The target is a MerR family DNA-binding transcriptional regulator from Fusobacteriales, possibly a single domain of it.

Target sequence: MYTPKEFSELVNRSVNTLQRWDRTGILIAHRTPTNRRYYTLEDYNKVMGIEVTQNKVYEVIIYVRVSNNNQKDDLQNQIKFLRDYANAKGYIVLEVITDKGK

Starting minibinder sequence: SPEEPARRLRAAVARARARGLGVRVVHLPADASEEEREERMRRADENPRALPPGELASYSPPMRRVFREIRERARDGPVPVLVSDAGAPPSQ

The predicted pose of the binder on its target:
């Protein structure tokens, strides 16, 4: 039986991440009769499976902006940078959205 | 129009969420190190409601609204929105 703090150290994740997983159903925390969260060794094994899932290919939306038209080349450079970054990580780019900032 | 990028982003986020994908906002400056970019991705995954400091104030009102909406519904899991500030090139 681990408290949220102890479990966060065990799995090398923040307490915020554990709370988010509980809220979203990814890893629902166990509750004491006094409604305090706790985790088990079985939960550790589930986290190992979640870490494999968290290394999956992300699908991303790229958003770039410039503050004025003088920065048109910077806009194209930023698009190329983010596309190259996504490709290197194996992410799938769903959309590229540009904002000229007027 | 100033509303067009906000409409496009909202629509793209809605399509992703309809597929069961979560959405996060991540700022990835071009001049950041690879280690800093990885850290920003990790922090966004760990704290779905976080936004980079000062970032909302620099966006148009329609974009600020969309980024707030993304943050408020960030409970759906991790699919990041990649954001870069093209107004600050890395090698000046």
């Amino acid at each position: 039986m681990y408290t949220p703090k102890e479990f966060s150290e065990l799995v090398n994740r923040s307490v915020n991440t554990l709370q988010r997983w509980d809220r979203t159903g990814i890893l629902i925390a166990h509750r004491t009769p006094t409604n305090r969260r706790y985790y088990t060794l079985e939960d550790y094994n589930k986290v190992m499976g979640i870490e494999v899932t968290q290394n999956k290919v992300y699908e991303v939306i790229i958003y770039v902006r410039v503050s004025n038209n003088n920065q048109k080349d910077d806009l194209q450079n930023q698009i190329k940078f983010l596309r190259d970054y996504a490709n290197a990580k194996g992410y799938i780019v769903l959309e590229v959205i540009t904002d000229k900032g007027k | 129009s100033p509303e067009e990028p906000a409409r496009r982003l909202r629509a793209a986020v809605a399509r992703a969420r309809a597929r069961g994908l979560g959405v996060r906002v991540v700022h990835l400056p071009a001049d950041a190190s690879e280690e800093e970019r990885e850290e920003r991705m990790r922090r966004a995954d760990e704290n779905p409601r976080a936004l980079p400091p000062g970032e909302l104030a620099s966006y148009s009102p329609p974009m600020r609204r969309v980024f707030r909406e993304i943050r408020e519904r960030a409970r759906d899991g991790p699919v990041p929105v990649l954001v870069s500030d093209a107004g600050a090139p890395p090698s000046q």

Every structure and binding effect described here is a computed prediction, and nothing has been measured.

## Step 1: Y59A and V79F

What happens when the binder takes Y59A in a loop and V79F in its second strand?

Prediction: The pair underperforms the starting design in silico. Binder Tyr59 lies against target Tyr63 and Arg65, whereas alanine only grazes Arg65. Phe79 reaches target Glu59, Val60, Ile61 and Leu94, where valine merely brushes Glu59, and the pose shifts. Losing the tyrosine ring may cost more than the new ring returns, though either mutation could be responsible.

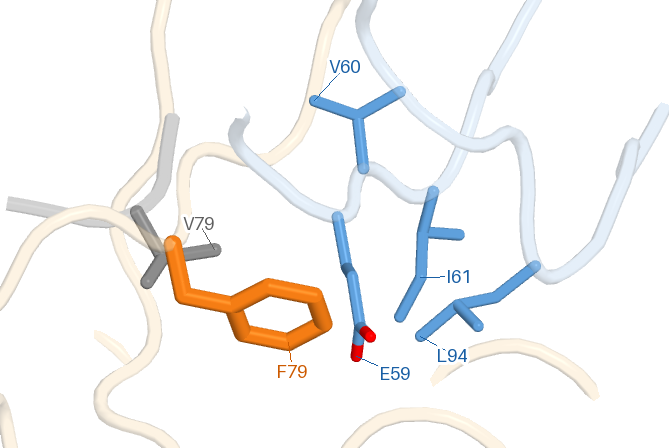
V79F beside target Glu59, Val60, Ile61 and Leu94, with the old side chain gray, the new one orange and target residues blue. In every panel, a dashed line is a polar contact in that particular model; the text counts only contacts that most of the models share.

## Step 2: M41P

Can the binder's second helix accommodate M41P?

Prediction: This is a predicted loss. Binder Met41 rests against target Tyr91, while proline makes no lasting contact. The binder moves, gaining contacts with target Ile61 and Val66 but losing the salt bridge from its Glu38 to target Lys89. Proline cannot donate a backbone hydrogen bond, so it probably disturbs the helix as well as removing a long hydrophobic side chain.

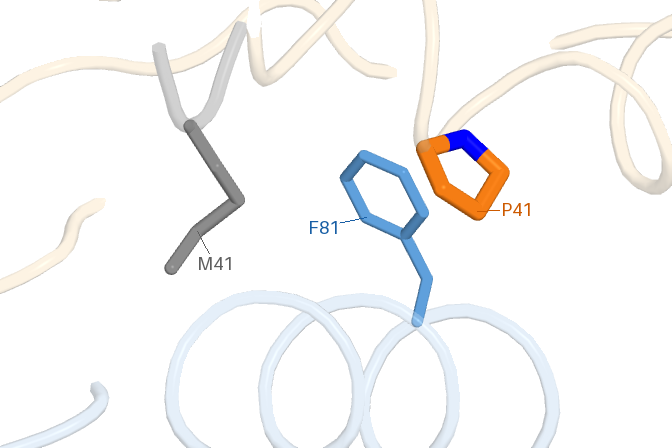
M41P near target Phe81, with the old binder laid onto the new pose.

## Step 3: E46Q and A86F

How does the binder fare with E46Q in its second helix and A86F in the loop after its second strand?

Prediction: There is no appreciable change, so the parent stays. Binder Glu46 only skims target Thr17 and Arg20, and Gln46 has no steady partner. Phe86 gives up alanine's backbone hydrogen bond to target Arg65. In a shifted pose, binder Leu28 leaves target Leu82, while binder Glu35 and Glu39 find target Thr17, Arg20 and Ile26. These exchanges may cancel out.

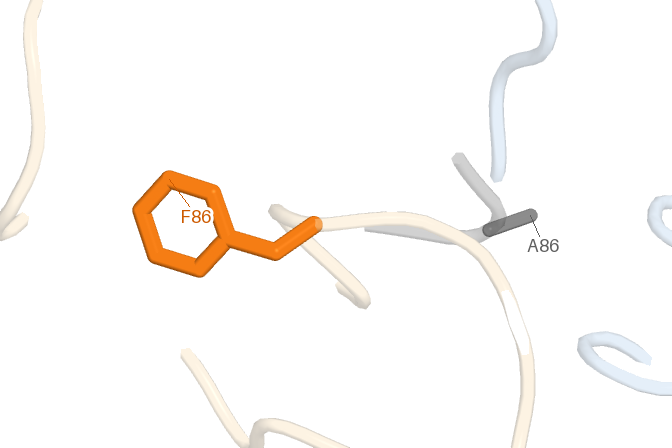
A86F, with the old binder laid onto the new pose and no target residue close enough to draw.

## Step 4: E38D

Does it matter if E38D shortens an acidic side chain in the binder's second helix by one carbon?

Prediction: It yields a predicted gain, and this design becomes the parent. Asp38 keeps glutamate's salt bridge to target Lys89 and adds a hydrogen bond to target Tyr85. The pose adjusts, bringing binder Met41 against target Tyr58 and binder Val81 against target Ile61. The shorter side chain seems well placed to serve both polar partners, and the new packing may also help.

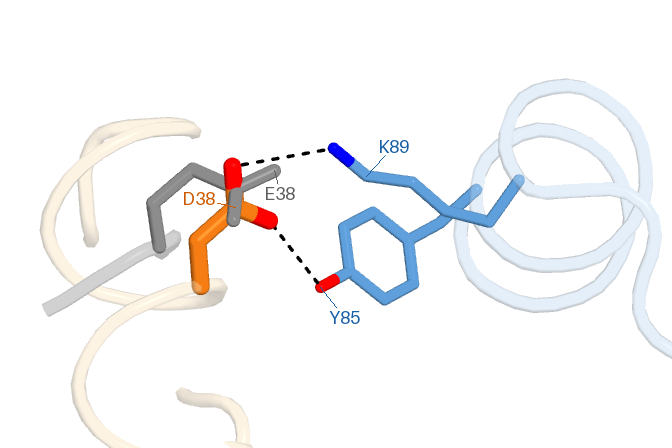
E38D with target Tyr85 and Lys89.

## Step 5: R15K and D38K

What follows from placing lysine in each of the binder's first two helices, through R15K and D38K?

Prediction: The design underperforms its parent in silico. Lys15 fails to keep arginine's salt bridge to target Glu95, although binder Ala12 now touches that residue. Lys38 loses the hydrogen bond to target Tyr85 and the salt bridge to Lys89, leaving two positive charges near each other. Both mutations plausibly hurt, but their shares cannot be separated.

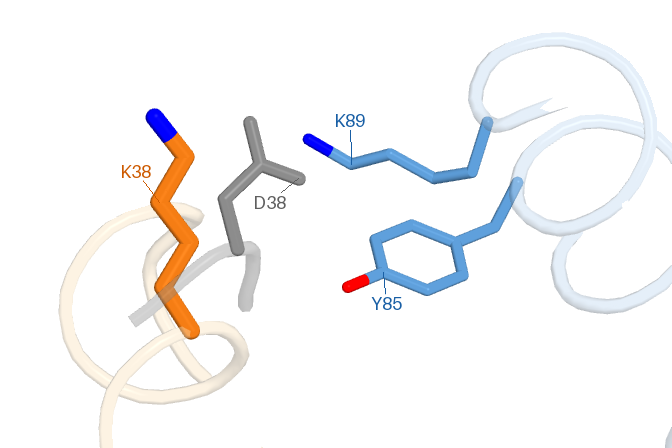
D38K with target Tyr85 and Lys89.

## Step 6: R37L and G87S

What do R37L, in the binder's second helix, and G87S, in its C-terminal loop, do together?

Prediction: They outperform the parent in silico, and both are carried forward. Binder Arg37 lies across target Phe81 and Tyr85; leucine keeps only Tyr85, and binder Leu28 and Met41 shed some contacts with target tyrosines. Gly87 has no steady partner, but serine meets target Val66 and hydrogen-bonds to Ser67, including its backbone. Those bonds could be the benefit, as could leucine's nonpolar fit against an aromatic ring.

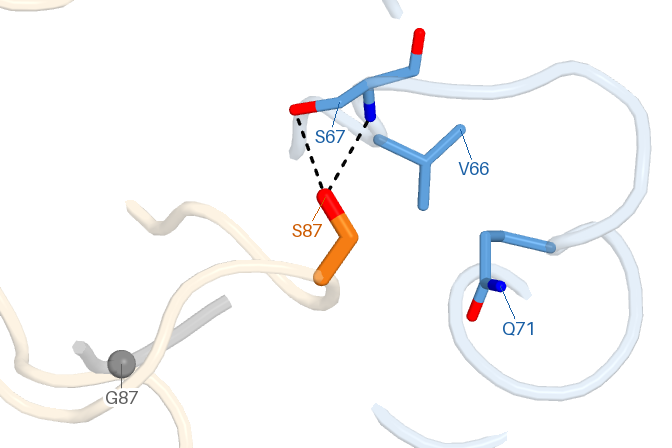
G87S with target Val66, Ser67 and Gln71, the old binder laid onto the new pose.

## Step 7: L51Y

Does L51Y, in the loop after the binder's second helix, alter the outcome?

Prediction: The result is essentially level, and the parent is kept. Neither leucine nor tyrosine holds a contact with the target here, so the ring and its hydroxyl apparently have nothing to work with.

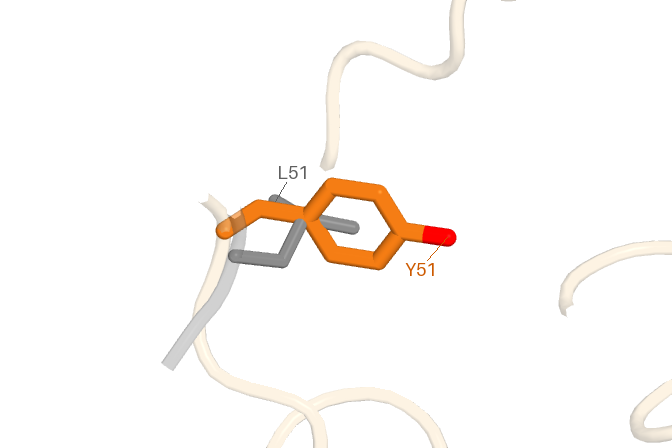
L51Y, with no target residue close enough to draw.

## Step 8: D45L and P80F

How does the binder respond to D45L in its second helix and P80F in its second strand?

Prediction: A predicted gain makes this the new parent. Leu45 trades aspartate's hydrogen bond to target Tyr58 for nonpolar contact with it. Phe80 retains proline's contact with Tyr58 and backbone bond to target Ile61, lets go of Val60, and adds a backbone bond to Glu59. Nearby, binder Met41 moves from target Tyr58 to Tyr91.

Unlike proline, phenylalanine has a backbone NH to offer a neighboring strand. Longer strand pairing and hydrophobic cover for Tyr58 are both reasonable explanations.

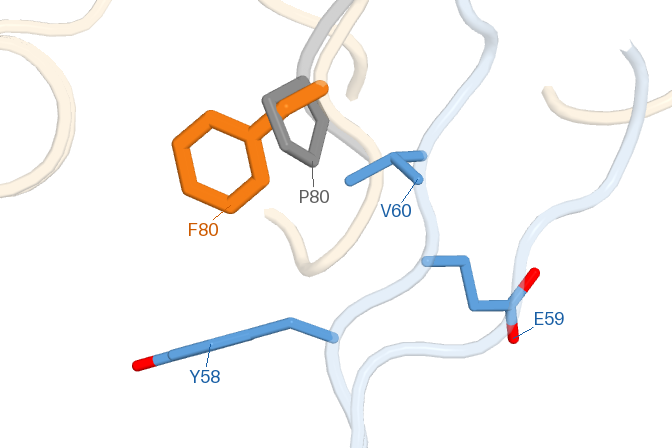
P80F with target Tyr58, Glu59 and Val60.

## Step 9: E35A

What is the effect of removing a charge from the binder's second helix with E35A?

Prediction: The design comes out about even, and the mutation is left behind. In this parent, binder Glu35 has no stable target contact, and neither does alanine. The contacts it makes in step 3 belong to a different pose.

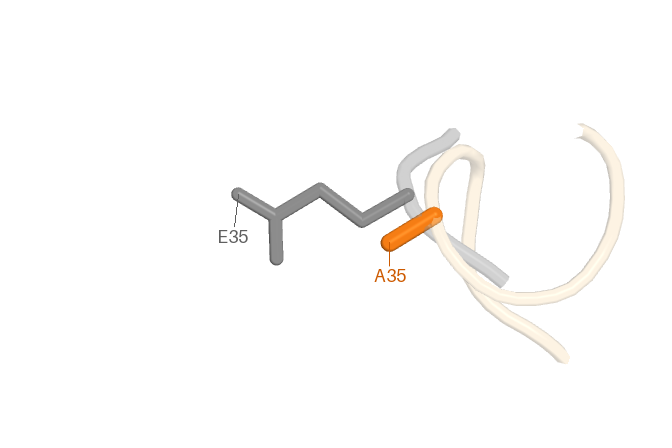
E35A, with no target residue near enough to appear.

## Step 10: G54R

And what if G54R adds a charge to a binder loop?

Prediction: Neither a gain nor a loss emerges, so the parent stands. Arginine offers length and several hydrogen-bond donors, yet like the glycine it finds no regular partner on the target.

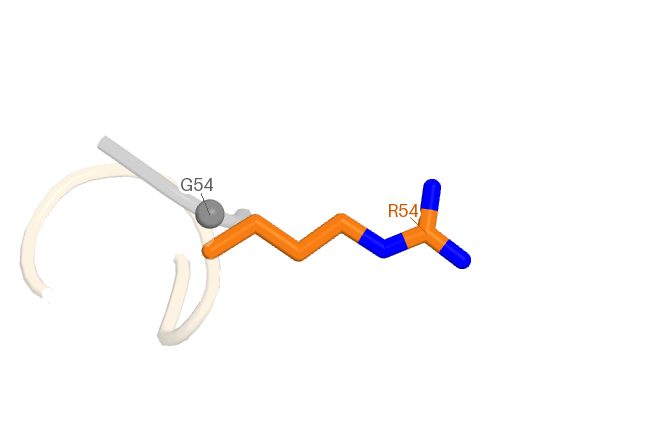
G54R, with no target residue within drawing range.

## Step 11: P5I and R19V

How do two branched hydrophobic residues, P5I and R19V, fare in the binder's first helix?

Prediction: Together they bring a predicted loss. Ile5 keeps proline's contact with target Asp99 and adds Tyr63, but Val19 cannot replace arginine's salt bridge to target Glu59. Elsewhere, binder Ser84 gains target Val64 and binder Ala86 loses target Asp74. The missing salt bridge is a likely cause, although isoleucine may contribute.

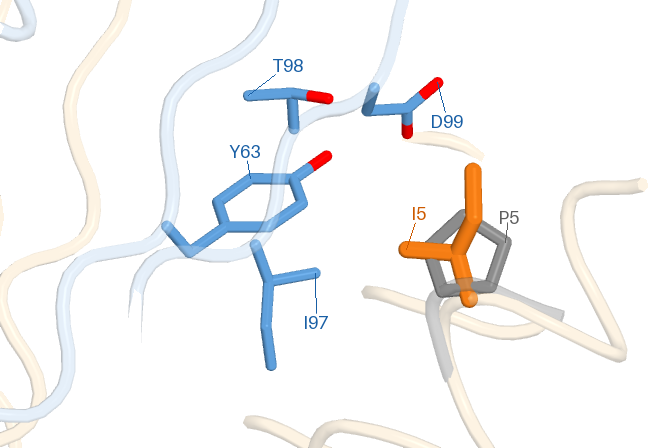
P5I with target Tyr63, Ile97, Thr98 and Asp99, the old binder laid onto the new pose.

## Step 12: D38Q and L45I

Where do D38Q and L45I, both in the second helix, leave the binder?

Prediction: It performs much like the parent, which is retained. Gln38 preserves aspartate's interactions with target Tyr85 and replaces the Lys89 salt bridge with a hydrogen bond. Ile45 sits against target Tyr58 as leucine does, and a few neighboring contacts appear. Reaching both polar partners may matter more at binder position 38 than carrying a negative charge.

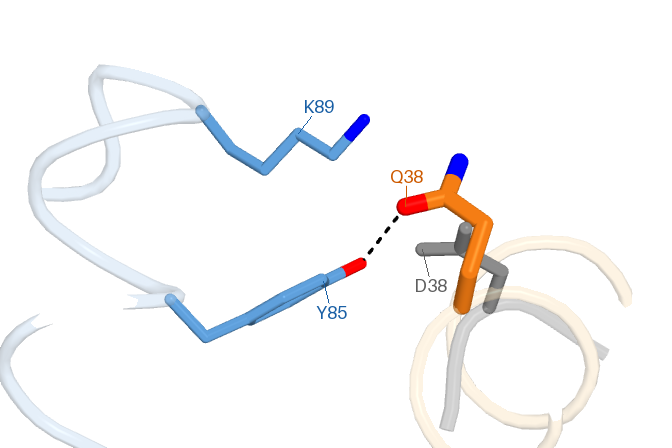
D38Q with target Tyr85 and Lys89.

## Step 13: E34R and L82Y

What comes of pairing E34R in the binder's second helix with L82Y in its second strand?

Prediction: The outcome is largely unchanged, and neither mutation is adopted. Binder residue 34 leans on target Phe81 and Tyr85 with either charge, suggesting that its carbon chain does the work. Binder Tyr82 keeps leucine's contact with target Val60 and backbone bonds to Ile61 and Tyr63, and also reaches Tyr85. There seems to be room for a ring, without evident benefit.

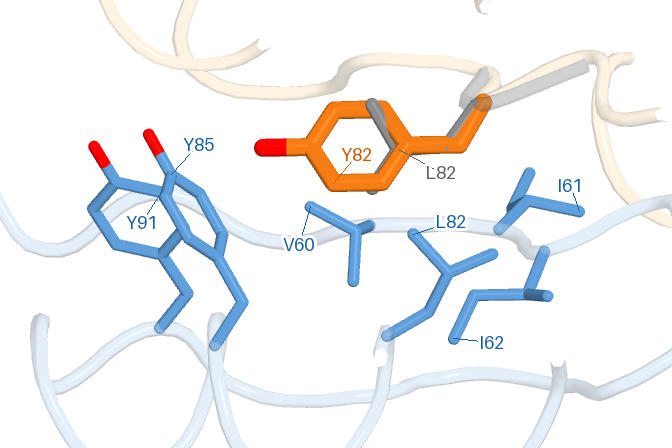
L82Y among target Val60, Ile61, Ile62, Leu82, Tyr85 and Tyr91.

## Step 14: L82N

Can a small polar residue, introduced by L82N, serve at that same strand position?

Prediction: The mutant underperforms in silico. Binder Asn82 still makes the backbone bonds to target Ile61 and Tyr63 but loses the Val60 contact, while binder Ser84 picks up target Gln78. Since the strand pairing survives, the cost probably comes from putting an amide in hydrophobic surroundings that suit leucine and tolerate tyrosine.

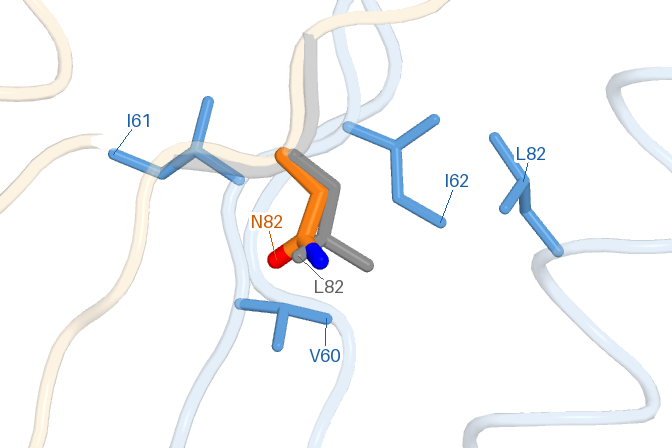
L82N among target Val60, Ile61, Ile62 and Leu82.

## Step 15: H27F

Does H27F in the binder's first strand make a difference?

Prediction: It makes little difference, and the parent carries on. Neither ring engages the target steadily. Binder Leu37 takes over from Glu34 against target Phe81, and binder Asp38 loses some packing with target Tyr85, a reshuffle with no clear net effect.

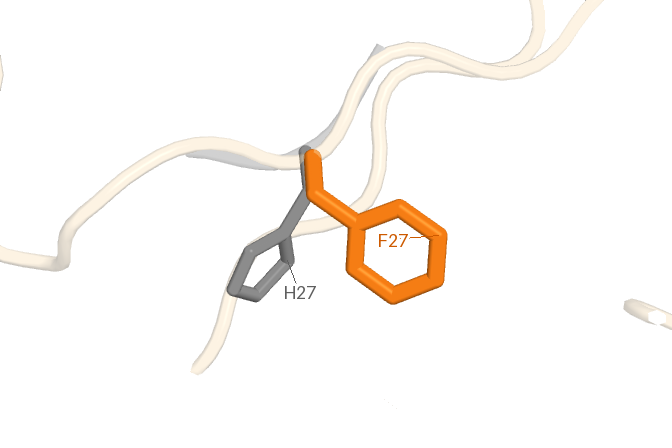
H27F, with no target residue close enough to show.

## Step 16: L28K and S87G

What happens when L28K enters the binder's first strand and S87G restores the loop glycine?

Prediction: The design roughly ties with the parent, so Leu28 and Ser87 remain. Binder Leu28 is only in glancing contact with target Leu82, whereas lysine extends along Gln78 and Phe81. Gly87 forfeits the hydrogen bonds to target Ser67, but binder Asp85 gains one to target Gln78, and binder Ala86 settles against target Val66 and Leu75. Either these contacts compensate, or the serine matters less than its bonds suggest.

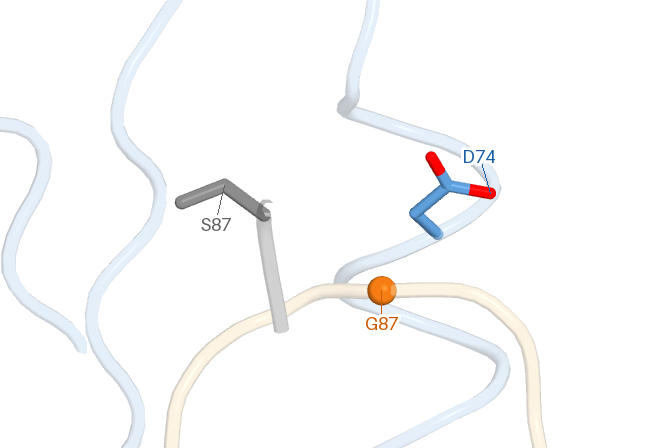
S87G near target Asp74, with the old binder laid onto the new pose.

## Step 17: L82K

How does the binder's second strand take a long, charged side chain, with L82K?

Prediction: The predicted loss is large. Binder Lys82 touches target Tyr63 but loses Val60 and both of leucine's backbone bonds. Binder Val83 now pairs with target Tyr63, and binder Pro78 loses its hold on target Tyr58 and Glu59. Burying a charge here is probably costly enough to rearrange the strand pairing, which would explain why lysine fares worse than asparagine.

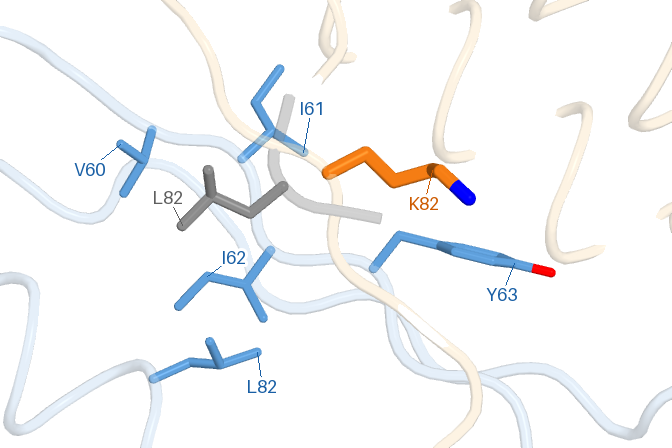
L82K among target Val60, Ile61, Ile62, Tyr63 and Leu82.

## Step 18: L9W and R19A

What results from enlarging one residue and trimming another in the binder's first helix, with L9W and R19A?

Prediction: The pair underperforms by a wide margin in silico. Trp9 keeps leucine's contact with target Ile97 and adds Tyr63, while Ala19 loses the salt bridge to target Glu59. That bridge also disappears in step 11, which points to a role for binder Arg19. The contacts do not explain the steeper drop here, though tryptophan's bulk could be involved.

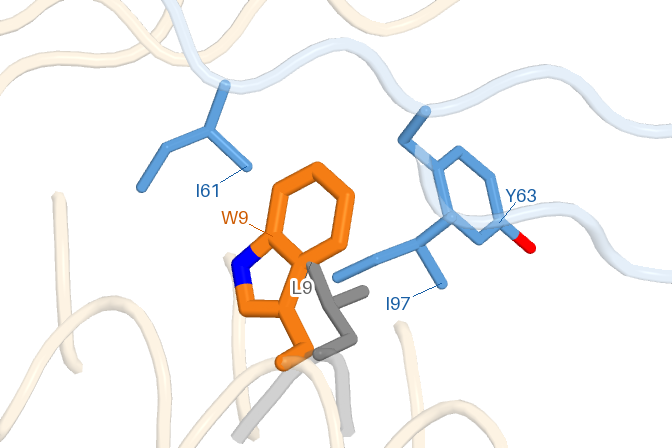
L9W with target Ile61, Tyr63 and Ile97.

## Step 19: D38E and F80P

What if D38E and F80P return a helix position and a strand position of the binder to their starting residues?

Prediction: The reversal is a predicted loss, and the parent is kept. Glu38 still bonds to target Tyr85 and Lys89, though it no longer nestles against the tyrosine. Pro80 swaps target Tyr58 for Val60, and both it and binder Pro78 lose backbone bonds to target Glu59. Shortened strand pairing is a plausible cause, but glutamate also trails aspartate in step 4.

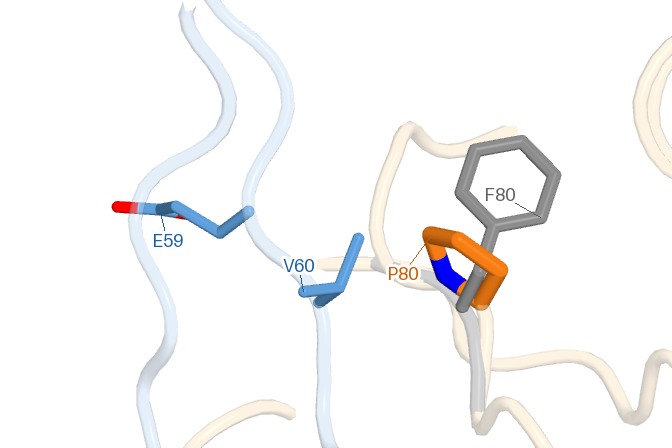
F80P with target Glu59 and Val60, the old binder laid onto the new pose.

## What the target wants

The best design overall comes from step 8 and carries R37L, E38D, D45L, P80F and G87S. It far outperforms the starting design in silico, and its interface is modelled with confidence.

Final sequence: SPEEPARRLRAAVARARARGLGVRVVHLPADASEEELDERMRRALENPRALPPGELASYSPPMRRVFREIRERARDGPVFVLVSDASAPPSQ

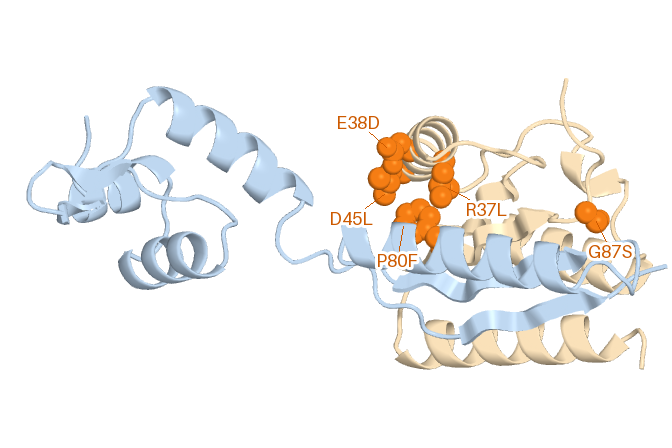
The whole final complex, with the target pale blue, the binder pale orange and side chains that differ from the start as orange spheres.

The predictions favor a binder that pairs its backbone along the target strand from Glu59 to Arg65, using binder residues 78 to 86. Position 80 does better with phenylalanine than proline, though always alongside another mutation. Position 82 calls for a large, mostly nonpolar side chain such as leucine or tyrosine. Beyond the strand, binder Ser87 offers hydrogen bonds to target Ser67, but may be replaceable.

On the second helix, the predictions favor aspartate at 38, facing target Tyr85 and Lys89, with glutamine a plausible alternative. Around it, binder Leu37, Met41 and a branched hydrophobic residue at 45 cover target Tyr85, Tyr91 and Tyr58 respectively. They also favor keeping binder Arg15 and Arg19 opposite target Glu95 and Glu59, and binder Tyr59 against target Tyr63 and Arg65, although that evidence comes from paired mutations.

The clearest things to avoid, by these predictions, are lysine or asparagine at binder position 82 and proline at 41. Lysine at 38 and tryptophan at 9 are suspect too. Mutations at binder positions 27, 35, 51 and 54, which have no steady target contact in the final design, bring no predicted gain.